Antibody Fv design against a Mucilaginibacter cold shock protein

The surface covered by this antibody Fv was a patch of strands, short helical turns and a loop on a CspA-family cold shock protein from Mucilaginibacter. It presented several tyrosines, a methionine, a run of serines and scattered acidic side chains.

Target sequence, possibly one domain of the protein: MATSQNQKAYVTDMERDLTFFGSVKSLTEHNGILTICMSEAAVYEYSSSNYLYQEVEISFSRPKSVIHIEEA

Starting design: VH: QVQLVQSGAEVKKPGASVKVSCKASGYTSTSRYMNWVRQAPRQGLEWMGMINLYSGNTRYAQKFKDRVTMTRDTSTSTVYMELSSLRSEDTAVYYCARLEFLPRGGPAFAYWGQGTLVTVSS VL: DIVMTQTPLSLSVTPGQPASISCRSSESLVNFDGRNNLYWYLHKPGQPPQLLIYLASNRYSGVPDRFSGSGSGTDFTLKISRVEAEDVGVYYCMQTKEYPHTFGGGTKVEIK

Modelled complex:
């Protein structure tokens, strides 16, 4: 799974029911864990599309099995 | 493709409970959010709630909040919806429906069970 | 709750003729990213509902191109350019902008 850096994408954490929509600054994988850094990410509840807030910068690491990525 | 198979029809008296199962087989989607929708006779579709199969977390429509419980058994790929304190107006066909990721898509109910008729009569 | 209002309640259509179904929402369905959280389903007798259109205008896989969706904000339309016998059933719009998700009251389409 490879998303171009600085590409806008929808990154969904299916376990937390959150989608992050913004620019992917980096995306790396180690031992089944994705580490994702994004800028200017709108955050919304995936299952309802309810908007929550925006992050200027965000970084998180999550199991690859709960992450779905769609480039915008 | 994903198939959703529900338990059989039920006849209940007012005040009883019913527990409907929905078993998933096959696999084509990474989104494991199961929704329940019902349709009373001569009525439209009504969303009841959902369960996130990754976390077990639930969300219920306010109308059903005190009477509905949704649970999962991940080892058998089965979801259960239990509705208690049944009334005659709960007579309906109950559907399970599962989200799928679609291109640029939100929570679309792409896969539906065959439906379970629950009849509540005295 | 977002109220979804469909018109007409029923249509009786000569085979091969067009049909148009309106869906109006009590609140805007526009999402933060400019897309509309509006879906169309067909419920044929003896079958579970099936997805036709997602995000107001996108046809789901396998749906014939005689079906099209349009609209934005609070006003949405499903059109069938030439109604066929297999199109008989009740059509529902649904919003997913917020919980609870809500459906329109349905529009029954039948052949005369």
């Amino acid at each position: 799974m490879a998303t171009s850096q600085n590409q806008k994408a929808y990154v969904t954490d299916m376990e937390r029911d959150l989608t992050f929509f913004g620019s992917v600054k980096s995306l790396t994988e180690h031992n089944g864990i994705l580490t994702i850094c994004m800028s200017e990410a709108a955050v919304y509840e995936y299952s309802s599309s309810n908007y929550l807030y925006q992050e200027v910068e965000i970084s998180f690491s999550r199991p690859k099995s709960v992450i779905h990525i769609e480039e915008a | 493709q994903v198939q959703l198979v529900q338990s059989g029809a039920e006849v209940k008296k007012p005040g009883a409970s019913v527990k409907v199962s929905c078993k998933a087989s096959g696999y084509t989607s990474t989104s494991r959010y199961m929704n329940w929708v019902r349709q009373a006779p001569r009525q439209g579709l009504e969303w009841m709630g959902m369960i996130n199969l990754y976390s077990g977390n639930t969300r219920y429509a306010q109308k059903f909040k005190d009477r509905v419980t949704m649970t999962r058994d991940t080892s058998t790929s089965t979801v259960y919806m239990e509705l208690s304190s049944l009334r005659s107006e709960d007579t309906a066909v109950y559907y399970c429906a599962r989200l799928e990721f679609l291109p640029r898509g939100g929570p679309a109910f792409a896969y539906w069970g065959q439906g379970t008729l629950v009849t509540v009569s005295s | 709750d977002i109220v979804m209002t469909q018109t007409p309640l029923s249509l009786s259509v000569t085979p091969g003729q067009p049909a148009s179904i309106s869906c109006r929402s009590s609140e805007s369905l526009v999402n933060f990213d400019g897309r509309n959280n509006l879906y169309w389903y067909l419920h044929k007798p003896g079958q579970p509902p099936q997805l036709l259109i997602y995000l107001a205008s996108n046809r789901y896989s396998g749906v014939p191109d005689r079906f099209s969706g349009s609209g934005s904000g609070t006003d949405f339309t499903l059109k069938i350019s030439r109604v066929e016998a297999e199109d008989v059933g009740v059509y529902y719009c649904m919003q997913t902008k917020e919980y609870p998700h809500t459906f329109g009251g349905g529009t029954k389409v039948e052949i005369k």

Every structure here was modelled, and every verdict on binding was a prediction from those models, not a measurement. Binder residues carry the prefix VH or VL, and residues without one belong to the target. Numbering runs sequentially along each chain, not by an antibody scheme. Each candidate was compared with its parent sequence, the best design up to that point.

The first candidate was VH Y33R. VH Tyr33 lay against the target's Met14, Asp17, Tyr46 and Ser47, and hydrogen-bonded to Asp17 and the Met14 backbone. With this mutation built in, the target was predicted to find the binder a far looser partner. No reliable pose emerged. Arginine might have paired with Asp17, but it probably could not replace a ring that both filled space and positioned a hydroxyl.

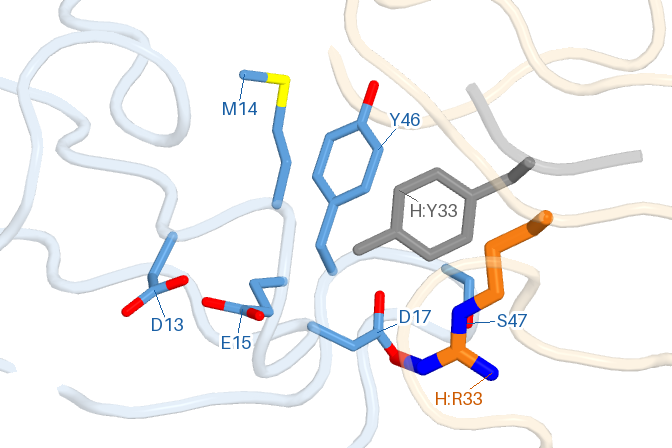
VH Y33R, with the old side chain in gray, the new one in orange and target residues including Met14, Asp17, Tyr46 and Ser47 in blue. In every panel, a dashed line is a polar contact in that particular model; some don't hold up in repeat predictions, and the text doesn't count them.

VH S55H replaced a serine that only grazed Glu15. Relative to the parent sequence, it made the Fv a poorer predicted binder. The complex could not be modelled with confidence, so crowding by the larger ring was only a possible explanation.

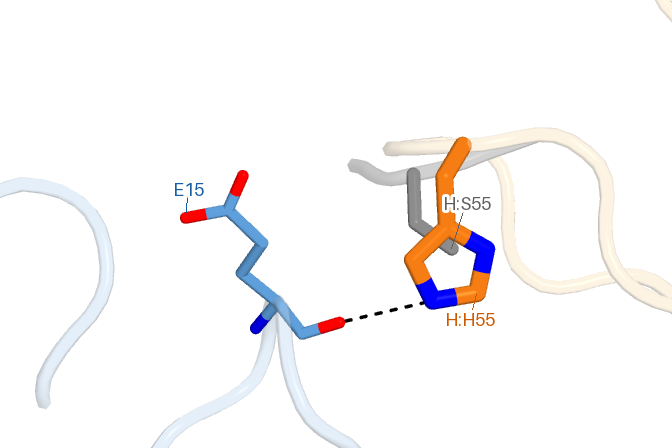
VH S55H beside the target's Glu15.

The next candidate was VH R32P/VL Y99F. VH Arg32 had no lasting contact with the target, while VL Tyr99 rested on Ser47 and Ser48 and hydrogen-bonded to Ser47. Set against the parent sequence, the variant was predicted to bind tighter, and both mutations were carried forward. VH Pro32 met Met14, and VL Phe99 stayed against both serines without the hydrogen bond. VH Met50 also reached Ser47, while VH Tyr33 lost its packing against Met14. Proline plausibly gave the methionine a compact nonpolar neighbour, though this candidate could not separate the two mutations.

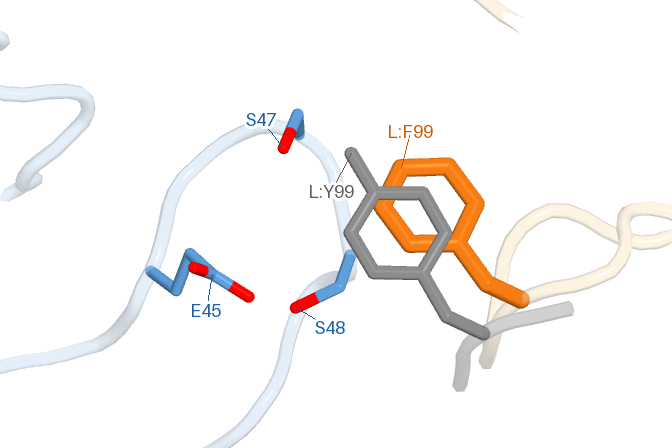
VL Y99F with the target's Glu45, Ser47 and Ser48.

VH P107R changed a CDR-H3 proline that now leaned on Tyr46. Once it was introduced, the target was expected to find the binder a tighter partner, and the mutation joined the parent sequence. VH Arg107 kept the Tyr46 contact and added hydrogen bonds to Ser49 and the backbone of Tyr46 and Ser47. VH Leu99 also met Tyr46, while the VH Gly105 backbone lost a bond to Glu70. A long hydrogen-bond donor appeared well suited to the oxygen atoms along this turn.

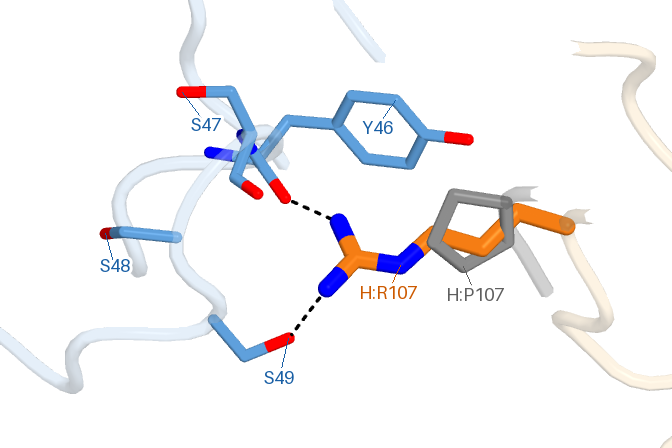
VH P107R with the target's Tyr46, Ser47, Ser48 and Ser49.

VH R107M/VL D33F replaced that arginine along with a CDR-L1 aspartate that hydrogen-bonded to Tyr10 and touched Phe21. Compared with the parent sequence, the pair made a far poorer binder in the prediction. VH Met107 lay against Tyr46 and Ser49 without hydrogen bonds. VL Phe33 covered Phe21, Ala42 and Tyr44, while VL Phe32 lost Tyr44. The new nonpolar contacts apparently did not repay the lost polar ones, but either mutation could have been responsible.

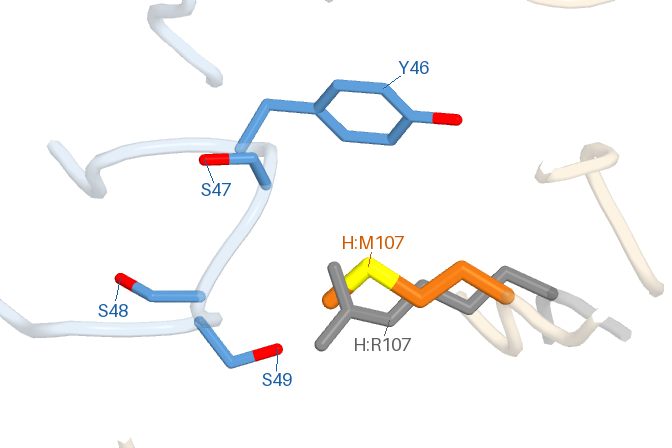
VH R107M beside the target's Tyr46 to Ser49.

In VH S31G/Y54G, the old serine brushed Met14, and the old CDR-H2 tyrosine covered Met14, Glu15 and Val66. Against the parent sequence, this variant was computed to bind much more weakly. Neither glycine held a contact, and VH Arg107 lost its bond to the Ser47 backbone. Removing the ring was a plausible cause, although two new glycines could also have loosened the loops.

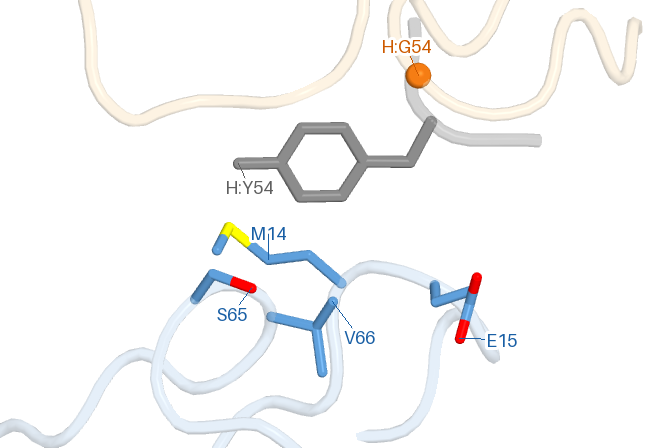
VH Y54G with the target's Met14, Glu15, Ser65 and Val66.

VL H101F altered a CDR-L3 histidine that by now only skimmed Ser47. With phenylalanine in place, the target was predicted to find the binder a tighter partner, and the mutation was kept. The new ring made equally little contact. Elsewhere, the VH Arg104 backbone gained a hydrogen bond to Tyr10, and VH Leu99 left Tyr46. Local contacts did not explain the gain, which may have come indirectly through the seating of CDR-H3.

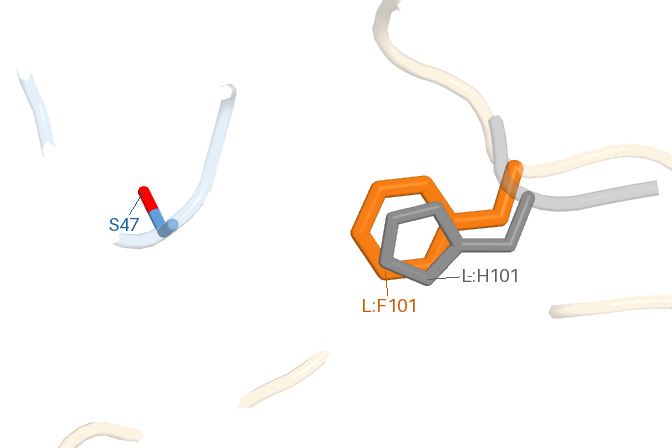
VL H101F beside the target's Ser47.

VH P32R restored the starting residue where proline now touched both Met14 and Tyr46. Relative to the parent sequence, it made the Fv a far poorer predicted binder. The arginine again found no stable contact, and the bond from VH Arg104 to Tyr10 disappeared. New contacts by VH Tyr33, VH Leu99 and VL Phe32 did not compensate. This reversal isolated the value of the proline, which probably came from nonpolar packing, a stiffer CDR-H1, or both.

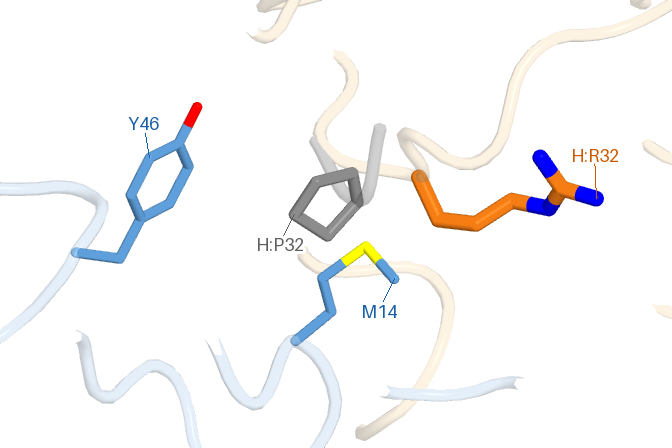
VH P32R with the target's Met14 and Tyr46.

VH Y54W enlarged the ring that covered Met14, Glu15 and Val66. Next to the parent sequence, the variant was expected to bind more weakly. Tryptophan reached the same residues, but VH Pro32 lost Tyr46 and VH Arg104 lost Tyr10, even as VH Tyr33 and VH Leu99 gained contacts. The extra bulk seemed to shift the fit across the interface.

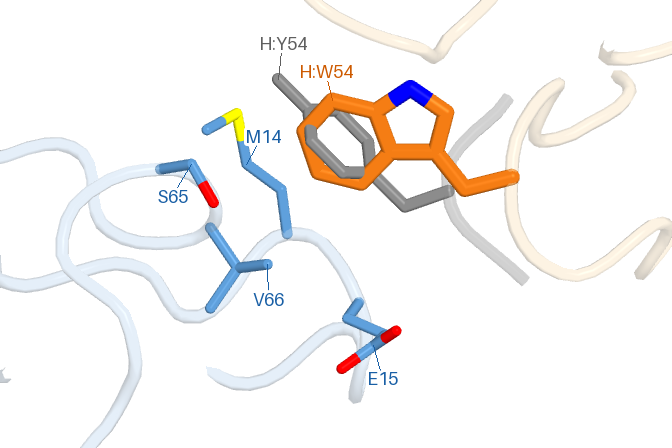
VH Y54W with the target's Met14, Glu15, Ser65 and Val66.

VH G105F/VL N31E changed a CDR-H3 glycine that lightly touched Tyr10 and a CDR-L1 asparagine with no persistent contact. With both built in, the target was predicted to find the binder a much looser partner. There was no trustworthy pose to interpret. A bulky ring might have distorted the loop, or the added negative charge might have been unwelcome on an acidic target.

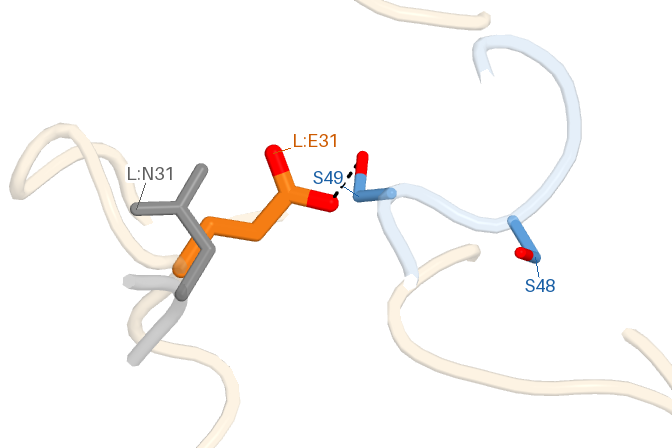
VL N31E near the target's Ser48 and Ser49.

VH Y54E/VL D33E replaced the tyrosine over Met14, Glu15 and Val66 and lengthened an aspartate that now only grazed Tyr10 and Phe21. Compared with the parent sequence, the pair gave a far poorer computed binder. VL Glu33 gained packing and a hydrogen bond with Tyr10, but VH Glu54 kept only Glu15, and VH Pro32 lost Tyr46. Trading a ring for an acid beside Glu15 was the likelier cost, though it was not tested alone.

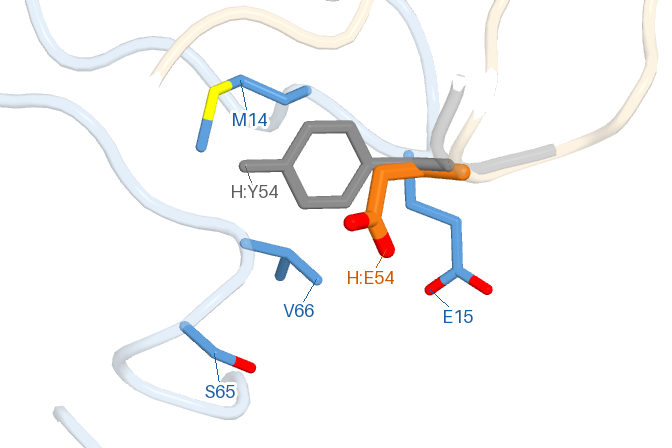
VH Y54E with the target's Met14, Glu15, Ser65 and Val66.

VH G105V changed only the glycine at the edge of Tyr10. Set against the parent sequence, the variant was predicted to bind more weakly. Valine made no consistent contact, and the neighbouring VH Arg104 lost its backbone bond to Tyr10, although VH Arg107 gained packing against Ser47. Glycine probably allowed a loop shape that larger residues disfavored, which would also fit the earlier phenylalanine candidate.

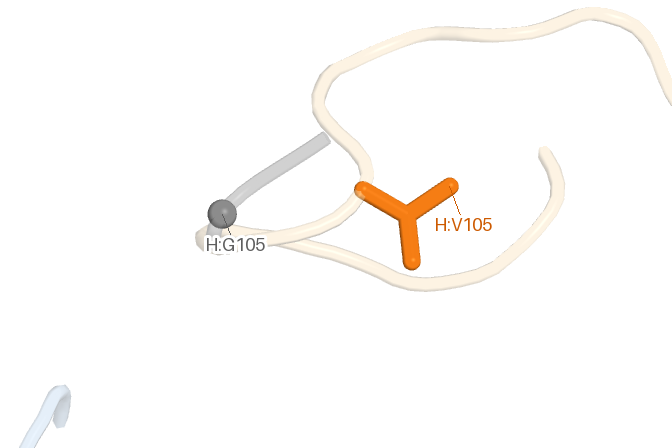
VH G105V, with the old binder superimposed on the new pose and no target residue near enough to draw.

VH F101T replaced a CDR-H3 ring seated among Thr12, Met14, Tyr46 and His68. With threonine there, the target was expected to find the binder a far looser partner. VH Thr101 hydrogen-bonded to Tyr46 and touched His68, but no longer reached Thr12 or Met14. VH Thr30 and VH Ser31 picked up contacts, while VH Pro32 lost Tyr46. The site appeared to need broad hydrophobic coverage more than extra hydrogen bonds.

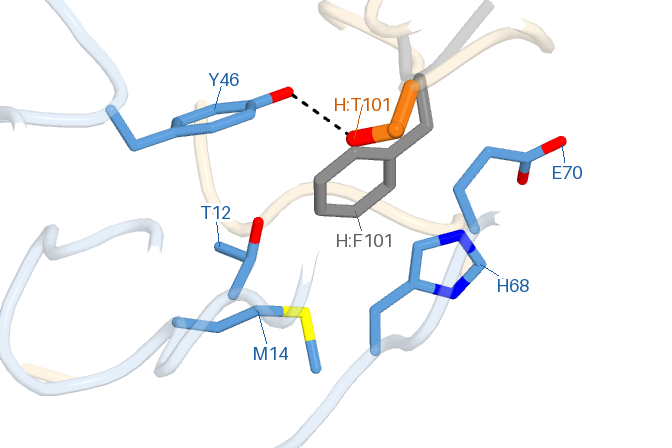
VH F101T among the target's Thr12, Met14, Tyr46, His68 and Glu70.

In VH T30L/VL F32M, the old threonine skimmed Met14 and His68, and the old phenylalanine sat against Ala42, Tyr44 and Tyr51. Relative to the parent sequence, the pair made a much poorer predicted binder. VH Leu30 only brushed Met14, VL Met32 retained just Tyr51, and VH Arg104 lost its bond to Tyr10. A flexible chain probably matched the target's tyrosines less well than a flat ring, though the leucine may have contributed.

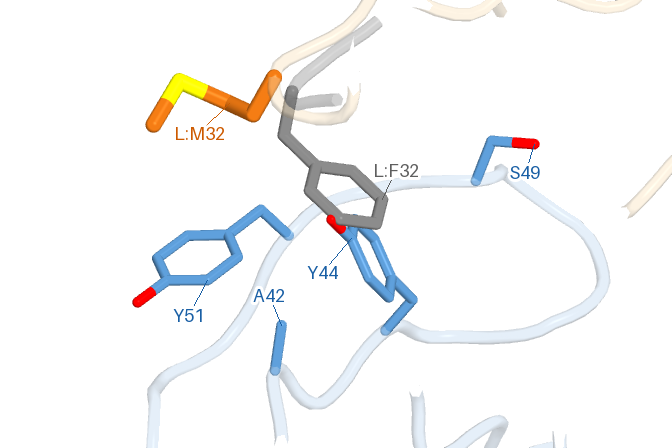
VL F32M with the target's Ala42, Tyr44, Ser49 and Tyr51.

VH Y54V put a small branched residue in place of the tyrosine spanning Met14, Glu15 and Val66. Against the parent sequence, the variant was computed to bind far more weakly. Valine kept Met14 and Glu15 but fell short of Val66, with no contact changes elsewhere. Reach and ring area seemed to matter, since tryptophan, the only replacement that still touched Val66, had cost the least.

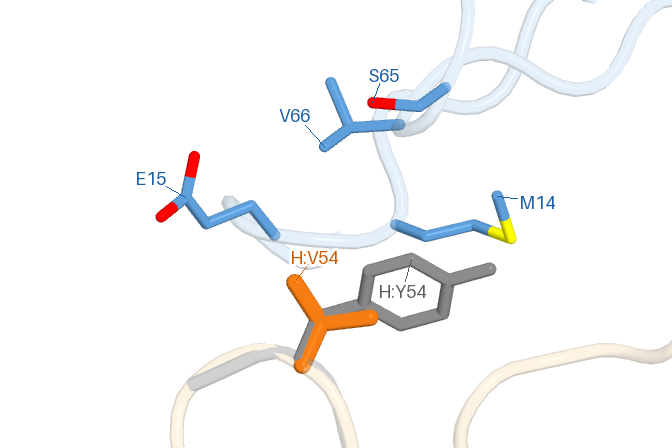
VH Y54V with the target's Met14, Glu15, Ser65 and Val66.

VH M34R/R107F changed a methionine with no regular target contact and the arginine bonded to Tyr46, Ser47 and Ser49. With both introduced, the target was predicted to find the binder a far looser partner. VH Phe107 kept only the packing against Tyr46, and VH Arg34 did not engage the target. VH Pro32 lost Tyr46, VH Tyr33 lost Ser47 and VH Arg104 lost Tyr10, despite some gains nearby. The missing hydrogen bonds, a charge at a normally buried position, or both could have accounted for it.

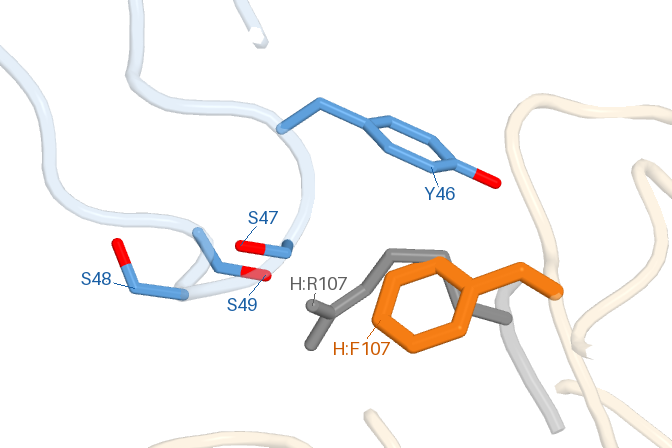
VH R107F beside the target's Tyr46 to Ser49.

VH P103L replaced a CDR-H3 proline in marginal contact with Glu70. Relative to the parent sequence, it made a roughly equivalent predicted binder and was not carried forward. Leucine touched Glu70 just as lightly, and the VH Gly105 backbone gained a hydrogen bond to that residue. The side chain probably lay too near the rim to matter much.

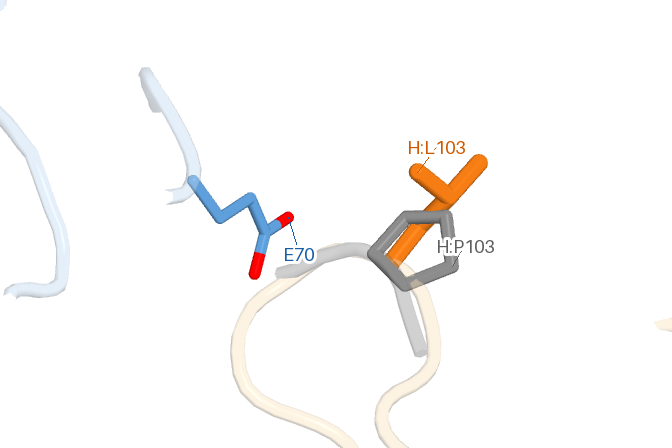
VH P103L beside the target's Glu70.

The best design overall carried VH R32P/P107R and VL Y99F/H101F. It was predicted to bind far better than the starting design, and its interface was modelled with confidence.

Final design: VH: QVQLVQSGAEVKKPGASVKVSCKASGYTSTSPYMNWVRQAPRQGLEWMGMINLYSGNTRYAQKFKDRVTMTRDTSTSTVYMELSSLRSEDTAVYYCARLEFLPRGGRAFAYWGQGTLVTVSS VL: DIVMTQTPLSLSVTPGQPASISCRSSESLVNFDGRNNLYWYLHKPGQPPQLLIYLASNRYSGVPDRFSGSGSGTDFTLKISRVEAEDVGVYYCMQTKEFPFTFGGGTKVEIK

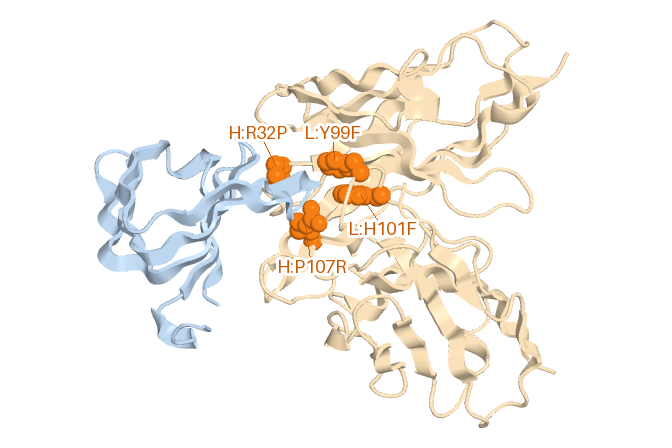
The final complex, with the target in pale blue, the binder in pale orange and the side chains that differ from the start as orange spheres.

Taken together, the predictions favored nonpolar and aromatic cover around the target's Met14 and Tyr46. That meant a compact proline at VH 32, a phenylalanine at VH 101, a tyrosine at VH 33 that also bonded to Asp17, and a tyrosine at VH 54 that reached Val66. Along Tyr46 to Ser49, they favored a long hydrogen-bond donor, arginine at VH 107.

In VL, the preferred design had phenylalanine at position 32 against Ala42, Tyr44 and Tyr51, and at position 99 against Ser47 and Ser48, although neither position was varied alone. VL Phe101 helped with little direct contact. The final interface also included VH Met50 against Ser47, VH Asn52 bonded to the Met14 backbone and a salt bridge from VH Arg59 to Glu45, all untested by mutation.

The predictions argued against replacing the central rings with small or charged residues, enlarging VH Tyr54 or VH Ser55, and adding a side chain at VH Gly105. Both candidates that made VH Arg107 hydrophobic also fared badly, each with a second mutation. The favored binder kept well-fitted rings over the target's methionine and tyrosines, with a polar donor reaching into its serine-rich turn.